User: The target is the HI0074 family nucleotidyltransferase substrate-binding subunit from Anaerovibrio slackiae.

Target sequence: MRDSFVLSGTSAKFSITFDLAWKVMKDILVQHYAIIDFVAGSPREVLRAAFRAKLIDDEIWMEMLKVRNQLAHDYDGQIVEKYCEDIVKVYIGRLEDFREVAEAVLADAAQDDFGSVK

Starting minibinder: HFTKRMLRLLAIEITLTREIFRLLRLRYRIYKFYGDEGHEDRKEELKAFKKDAIAFLKGLAKAAPELKDQAEEVLEEIEEDKEVDADN

Predicted structure:
Amino acid sequence: MRDSFVLSGTSAKFSITFDLAWKVMKDILVQHYAIIDFVAGSPREVLRAAFRAKLIDDEIWMEMLKVRNQLAHDYDGQIVEKYCEDIVKVYIGRLEDFREVAEAVLADAAQDDFGSVK
Amino acid sequence: HFTKRMLRLLAIEITLTREIFRLLRLRYRIYKFYGDEGHEDRKEELKAFKKDAIAFLKGLAKAAPELKDQAEEVLEEIEEDKEVDADN
Repeated sequence: MRDSFVLSGTSAKFSITFDLAWKVMKDILVQHYAIIDFVAGSPREVLRAAFRAKLIDDEIWMEMLKVRNQLAHDYDGQIVEKYCEDIVKVYIGRLEDFREVAEAVLADAAQDDFGSVK
Repeated sequence: HFTKRMLRLLAIEITLTREIFRLLRLRYRIYKFYGDEGHEDRKEELKAFKKDAIAFLKGLAKAAPELKDQAEEVLEEIEEDKEVDADN
């Protein structure tokens, strides 16, 4: 009885995607920018640092964090149903946009290495 | 109504699944790039990240069986990267 509903596809996948996104922010802040004063920081602290570093520029990320935290208690799917339209129309696009920014940061760093040799 | 809702849920699932694996690969690429700068501390961080990523992907495949094939594909890519594991 718990199996399929505990793993609600939309809720689980949004939560996983959001969690990976803020962890990528942390990776970039620490590994690329050498910002280490928040190394054990919460998702909220990572998002604040990403705003300061201009990796993200949209307050929607704090709204997504709030939704993600509510989904952790969404045992019957009512919260995911409530936010389903926002996930489709707004949140997915912000997640995709951030991934592209993060890929560009790494690509620029890699290109500088190869350009320096030649 | 049901058909439209079903199609919307399917589109969400496909898009989010694609982003999950793109973000995981990106995390691994970030750690590998900076770990390959010849710093011993960063090499240990890359090994720790690889171990954590393998554990995450195995857990994801168990918790979300519809992602199993894709999770195993990423697992194979990470586990076959011997330069992270070997200090020969």

Nothing here is measured: every structure and every effect on binding is a model's prediction.

Does Y31L/A63E leave binding unchanged?

Reply: No, predicted binding goes up, and this mutant becomes the baseline. On the binder's first helix, L31 still touches target D27 but lacks the tyrosine's hydrogen bond, which seems dispensable. E63, on the second helix, only grazes target V6. These contacts don't explain the gain.

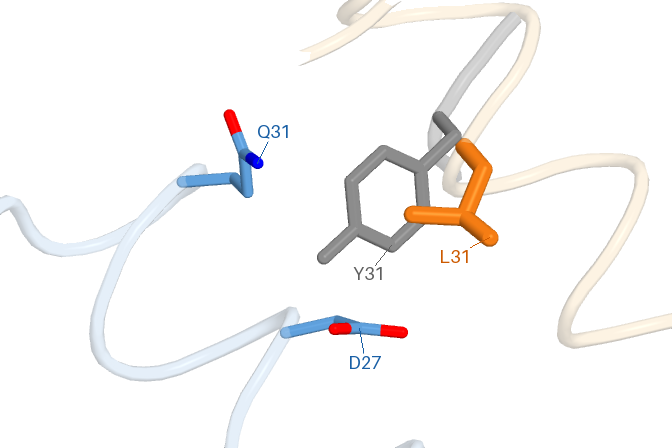
Y31L beside target D27 and Q31, with the old side chain gray, the new one orange and target residues blue. Dashes in these pictures mark polar contacts in a single prediction; some don't hold up in repeat predictions, and the text doesn't count them.

User: Evaluate L16M/L26M: better binder, worse binder, or equivalent?

Reply: A far worse binder, as modelled. L16 sits against target K13, F14, T17 and I92, and methionine trades T17 for T10. M26 keeps target A102 and E103 and adds V24 and L106. Despite that reach, flexible methionine may fit one or both sites less snugly than branched leucine.

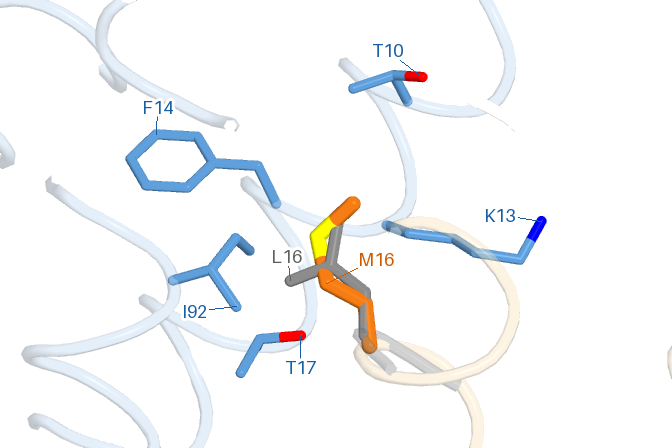
L16M among target T10, K13, F14, T17 and I92.

User: Is R27V/F33W/E45Y harmful or helpful?

Reply: Very harmful, the predictions suggest, with no reliable placement on the target. In the baseline, R27 forms a salt bridge with target D27, E45 forms one with target K26, and F33 covers target L106, A109, A110 and D113. The mutant removes both charges and enlarges the ring, so the cause can't be singled out.

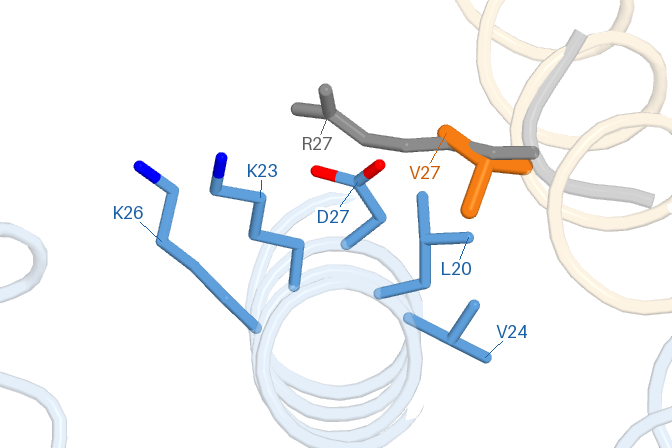
R27V with target L20, K23, V24, K26 and D27.

User: Give a verdict on I12L/T17I/K82E: tighter, looser, or same binding?

Reply: About the same predicted binding, so the baseline stays. L12 keeps target V88 and I92 and adds T10 and I87. The binder's I17 keeps target F5 and adds K13, while position 82, in a loop, has no lasting contact either way. Touching more residues brings no net benefit here.

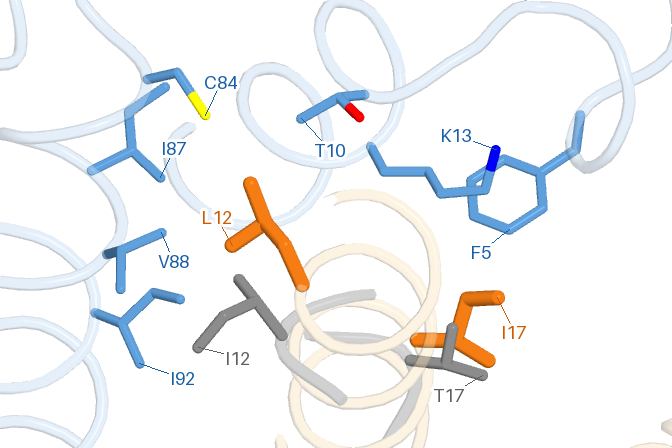
I12L and T17I with target F5, T10, K13, I87, V88 and I92.

User: What's L16Q/L31F likely to do to binding?

Reply: Likely diminish it greatly, and the binder is modelled in a different position. Of L16's partners, Q16 keeps only target K13, now with a hydrogen bond. F31 leaves target D27 and just brushes D3. A polar amide plausibly suits the greasy site by target F14 and I92 poorly, though it isn't tested alone.

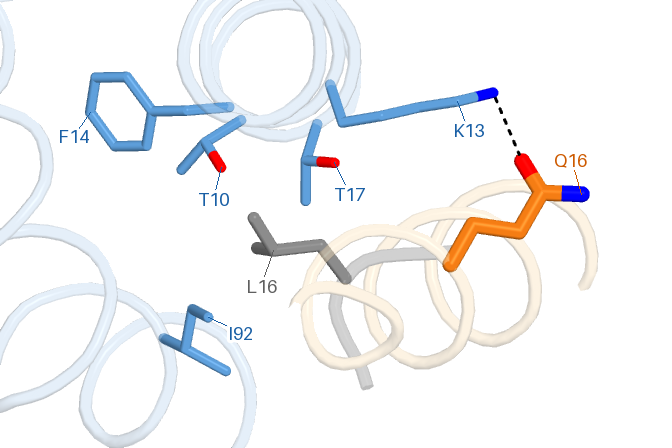
L16Q with target T10, K13, F14, T17 and I92.

User: Is the binder worse after I30D/L60M than the baseline is?

Reply: Yes, it is predicted to bind far worse, with no trustworthy arrangement of the complex. I30 normally rests against target I28 and L106, and L60 against target F5. Aspartate would put a negative charge on a nonpolar patch near target D27, making it the likelier culprit.

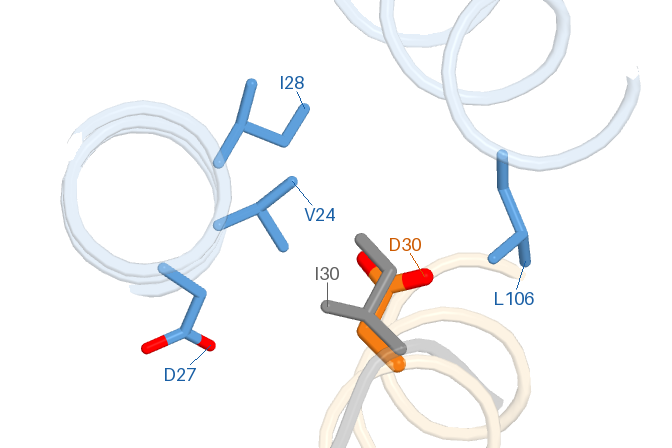
I30D, laid onto the baseline's pose, with target V24, D27, I28 and L106.

User: Does T17E/E45R leave binding unchanged?

Reply: No, predicted binding goes down. The binder's E17 leaves target F5 for a salt bridge with K13. R45 loses the glutamate's bridge to target K26 and makes no lasting contact, even with D27 nearby. The new charge pair apparently doesn't repay what is lost.

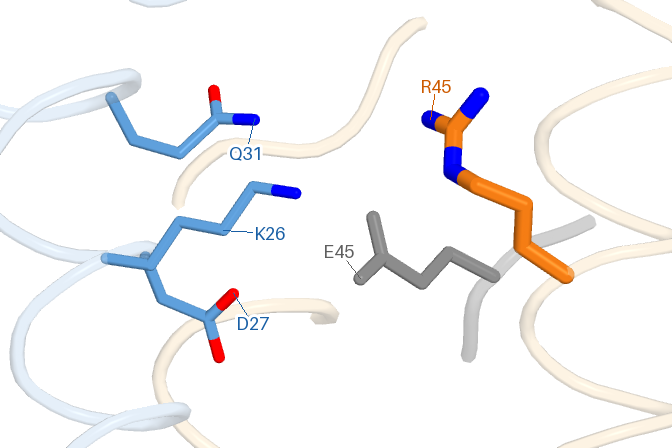
E45R near target K26, D27 and Q31.

User: Evaluate K4E/T17I: better, worse, or equivalent?

Reply: Better, by prediction, and this is the new baseline. The binder's I17 lies against target K13, where threonine touched F5, and isoleucine may suit lysine's hydrocarbon stem. Binder L9 also gains a backbone hydrogen bond with target T10. Position 4 has no lasting contact before or after. Since T17I brought no gain alongside I12L/K82E, it can't take sole credit.

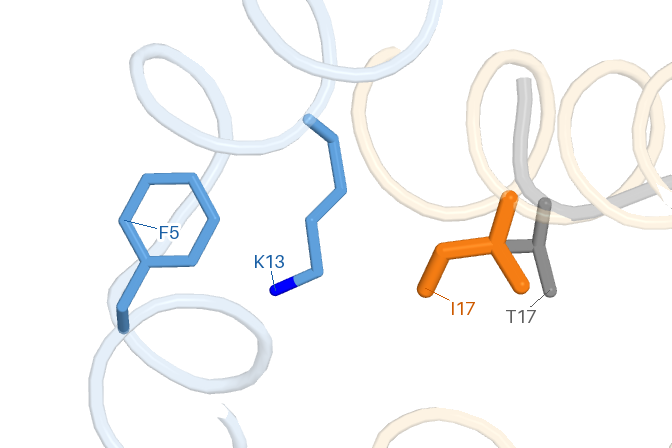
T17I beside target F5 and K13.

User: Is E13Q/R22M/L26I harmful or helpful?

Reply: Harmful, according to the model. Q13 stays against target G9, T10 and K13 but loses the salt bridge to K13. M22 still touches target R99, without the like-charge pairing, and I26 keeps target R99, A102 and E103. The lost bridge or isoleucine's different branching could matter, but the replacements aren't separated.

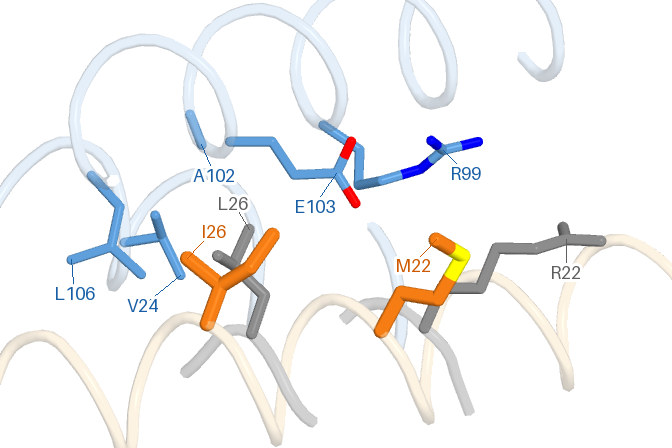
L26I and R22M with target V24, R99, A102, E103 and L106.

User: Your verdict on R27N/E45A: tighter, looser, or the same?

Reply: Much looser in the prediction, which finds no dependable binding position. R27 stretches along target K23 and V24 to pair with D27, a job for which asparagine is too short and lacks the charge. In this baseline, E45 merely sits near the like-charged target D27, so losing R27 is the more plausible cause.

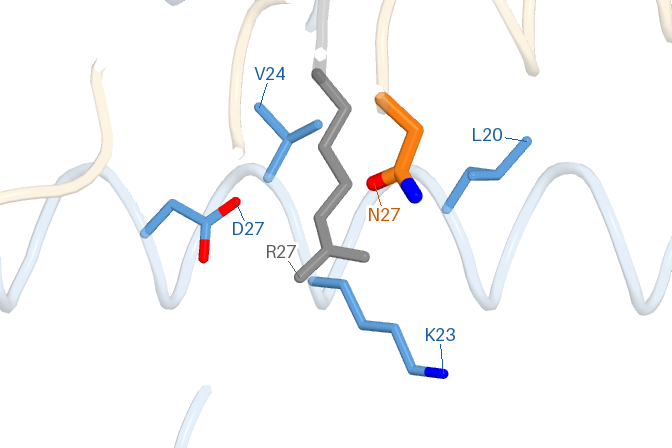
R27N, laid onto the baseline's pose, with target L20, K23, V24 and D27.

User: What's M6E/R42I/F56E likely to do to binding?

Reply: Likely enhance it, so this mutant becomes the baseline. M6 had no lasting contact, whereas E6 touches target R2 and hydrogen-bonds to the backbone of D3, despite that residue's like charge. E56 exchanges contact with target I16 for a salt bridge with K13, and I42 gives up target Q31. The acids may help by complementing the target's basic residues, though neither is tested alone.

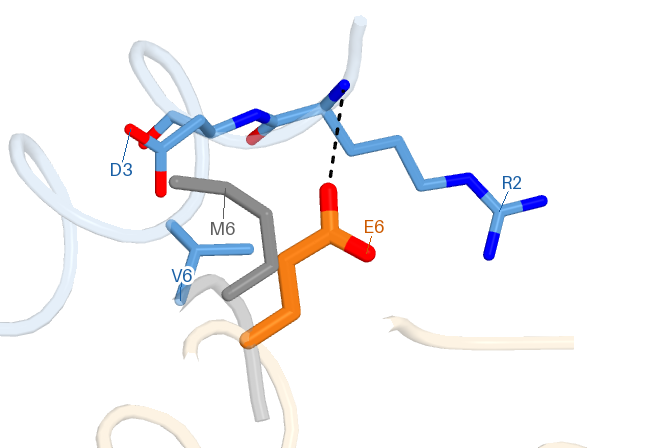
M6E beside target R2, D3 and V6.

User: Is the binder worse after F2I/Y34W than the baseline is?

Reply: No, it is expected to bind about the same, and the baseline stands. I2 retains only a faint contact with target R2. W34 keeps target Q31 and H32, adds L106 and A109, and hydrogen-bonds to Q31's backbone instead of H32. Either large aromatic seems workable there.

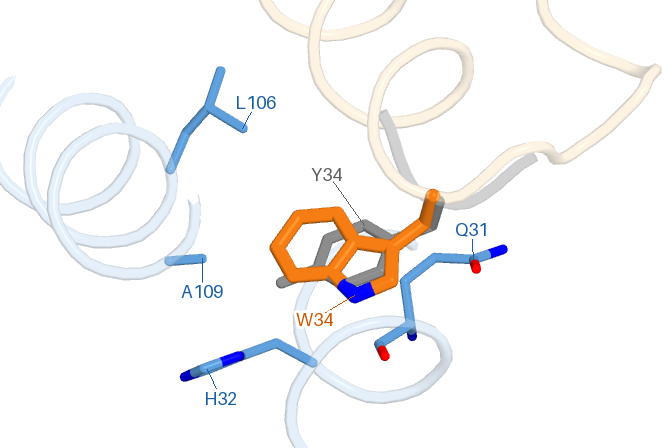
Y34W with target Q31, H32, L106 and A109.

User: Does R5A/E6M leave binding unchanged?

Reply: No, predicted binding drops sharply and the binder sits elsewhere. Position 6 leaves target R2 and D3 for K23 and V24, and A5 loses arginine's marginal contacts with target D3 and E81. Earlier baselines carried M6, so methionine alone is an unconvincing explanation. R5 may matter more than its contacts suggest.

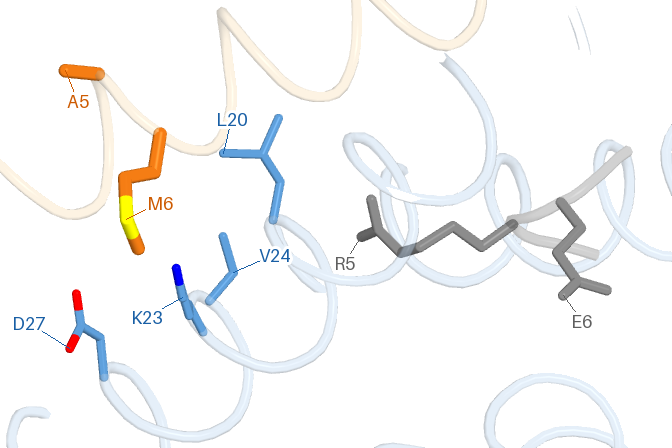
E6M and R5A, with the old binder laid onto the new pose, near target L20, K23, V24 and D27.

User: Evaluate R29E/L31F: better, worse, or equivalent?

Reply: Equivalent, as computed, so neither is kept. Position 29 only skims target L106 with either charge, and F31 touches target D27 as leucine does. This tolerance points toward L16Q as the problem in L16Q/L31F.

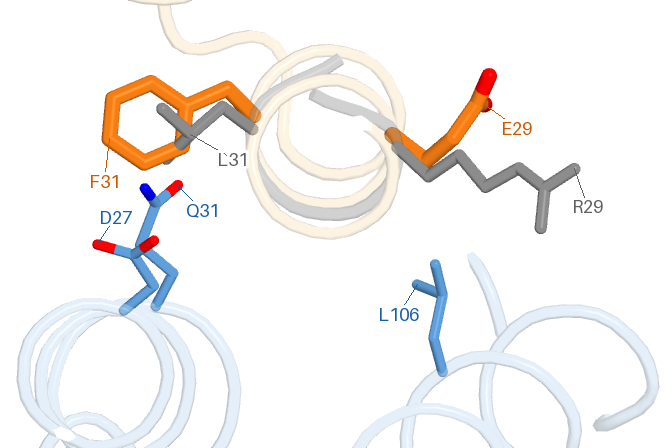
L31F and R29E with target D27, Q31 and L106.

User: Is L9G/L24M/L26I harmful or helpful?

Reply: Harmful, the model suggests. L9 nestles against target V6, L7 and C84, while glycine hardly reaches V6 and T10 and tends to weaken helices. M24 keeps target L20, and I26 trades target V24 for R99. Losing L9's side chain is a plausible cause, but L26I has now appeared in two weaker mutants.

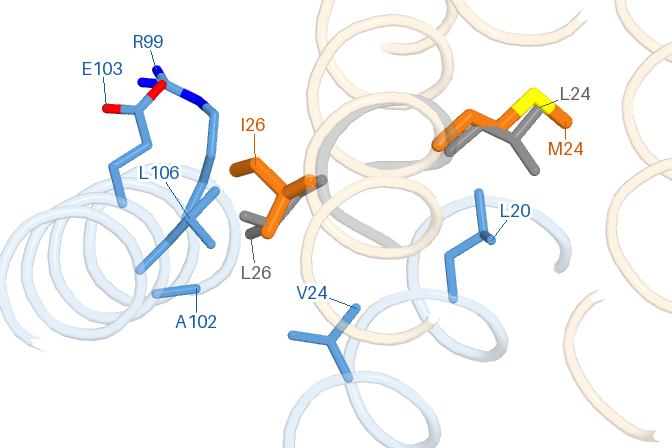
L26I and L24M with target L20, V24, R99, A102, E103 and L106.

User: Give a verdict on E13M/I30H: tighter, looser, or the same?

Reply: The same, by prediction, leaving the baseline in place. M13 still lies against target G9, T10 and K13, without the hydrogen bonds to T10 or the salt bridge to K13. That bridge therefore looks optional here, perhaps because binder E56 also pairs with K13. H30 keeps target I28, loses L106, and hydrogen-bonds to Q31 and D27's backbone, which may compensate.

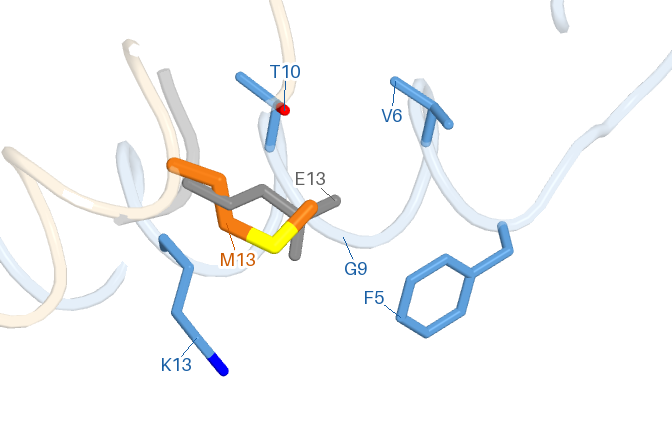
E13M with target F5, V6, G9, T10 and K13.

User: What's L26H/Y34N likely to do to binding?

Reply: Likely diminish it severely, with the modelled binder shifting position. H26 leaves target V24, A102 and E103 for D113. N34 loses target Q31 and H32 and only grazes V117. Both replacements make a large, mostly nonpolar side chain more polar, and either could unseat this end of the helix.

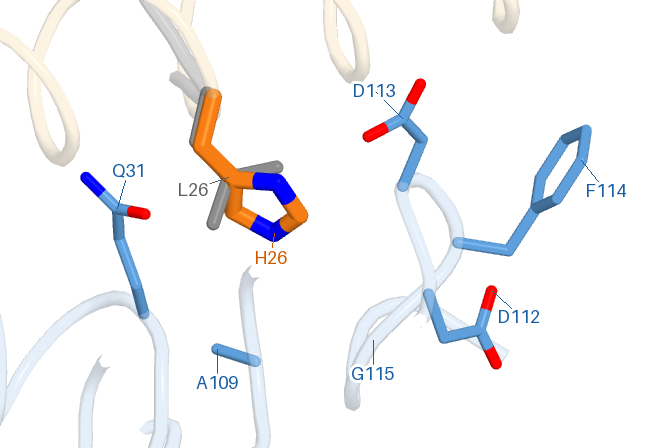
L26H, with the old binder laid onto the new pose, near target Q31, A109, D112, D113 and F114.

User: Is the binder worse after I17V/L31F than the baseline is?

Reply: No, its predicted binding is about the same, and neither is kept. V17 touches target K13 as isoleucine does, and F31 again meets target D27. Both positions seem to allow some variation in size.

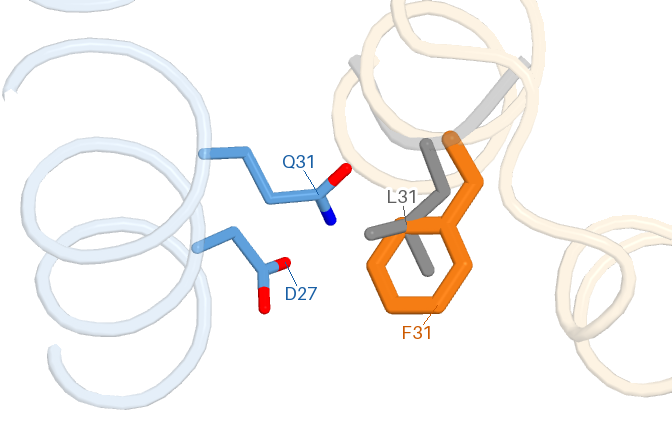
L31F beside target D27 and Q31.

User: Does L10I/T15K leave binding unchanged?

Reply: Yes, essentially unchanged in the prediction, so the baseline holds. I10 keeps the contact with target V6, and K15 keeps target I92, presumably through its hydrocarbon stem. Binder E13's hydrogen bonds to target T10 disappear without evident cost.

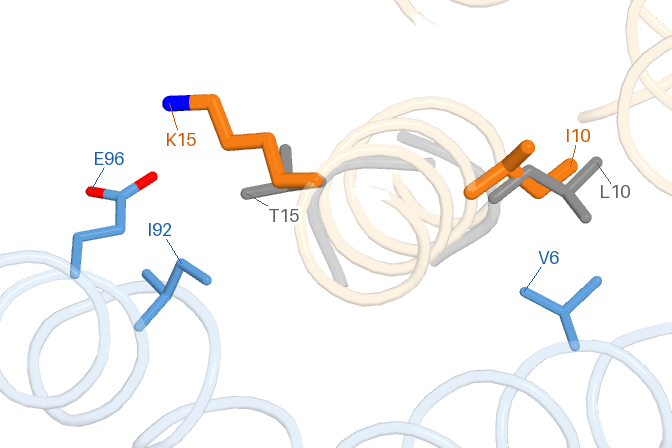
T15K and L10I with target V6, I92 and E96.

User: Which design is best overall, and what does this target want?

Reply: The best carries K4E/M6E/T17I/Y31L/R42I/F56E/A63E. It is predicted to bind far better than the start, with a confidently modelled interface.

Final sequence: HFTERELRLLAIEITLIREIFRLLRLRYRILKFYGDEGHEDIKEELKAFKKDAIAELKGLAKEAPELKDQAEEVLEEIEEDKEVDADN

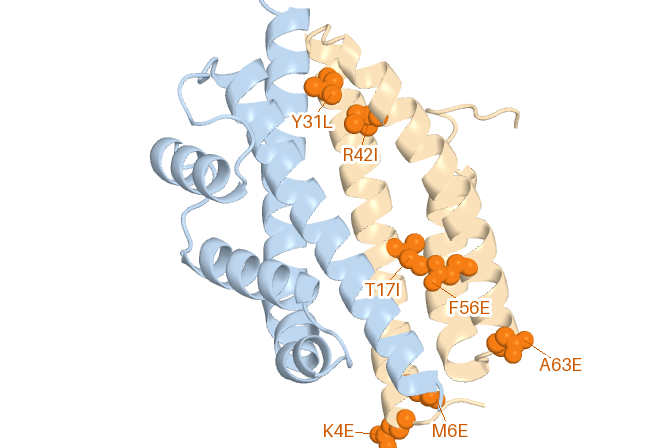
The final complex, with the target pale blue, the binder pale orange and side chains that differ from the start as orange spheres.

The predictions favor a long first helix with a nonpolar face, though every mutant combines replacements, so single positions are judged by inference. That face sets L9 against target V6, L7 and C84, L16 against F14 and I92, and L26 against V24 and A102. Binder I20 and L23, never varied, cover target T17 and L20. Farther along, the aromatics F33 and Y34 meet target L106 and H32 respectively, with tryptophan also acceptable at 34.

Around this face, the predictions favor complementary charges, most clearly a long, positive R27 for target D27. The best design also pairs R18 with target E96, E19 with R99, and E13 and E56 with K13, and sets E6 beside R2. Binder positions 10, 12, 13, 15, 29 and 31 tolerate some change, and 17 suits a branched nonpolar residue.

The predictions argue against shortening R5 or R27, glycine at 9, replacing the leucines at 16 and 26, aspartate at 30 and a small polar residue at 34.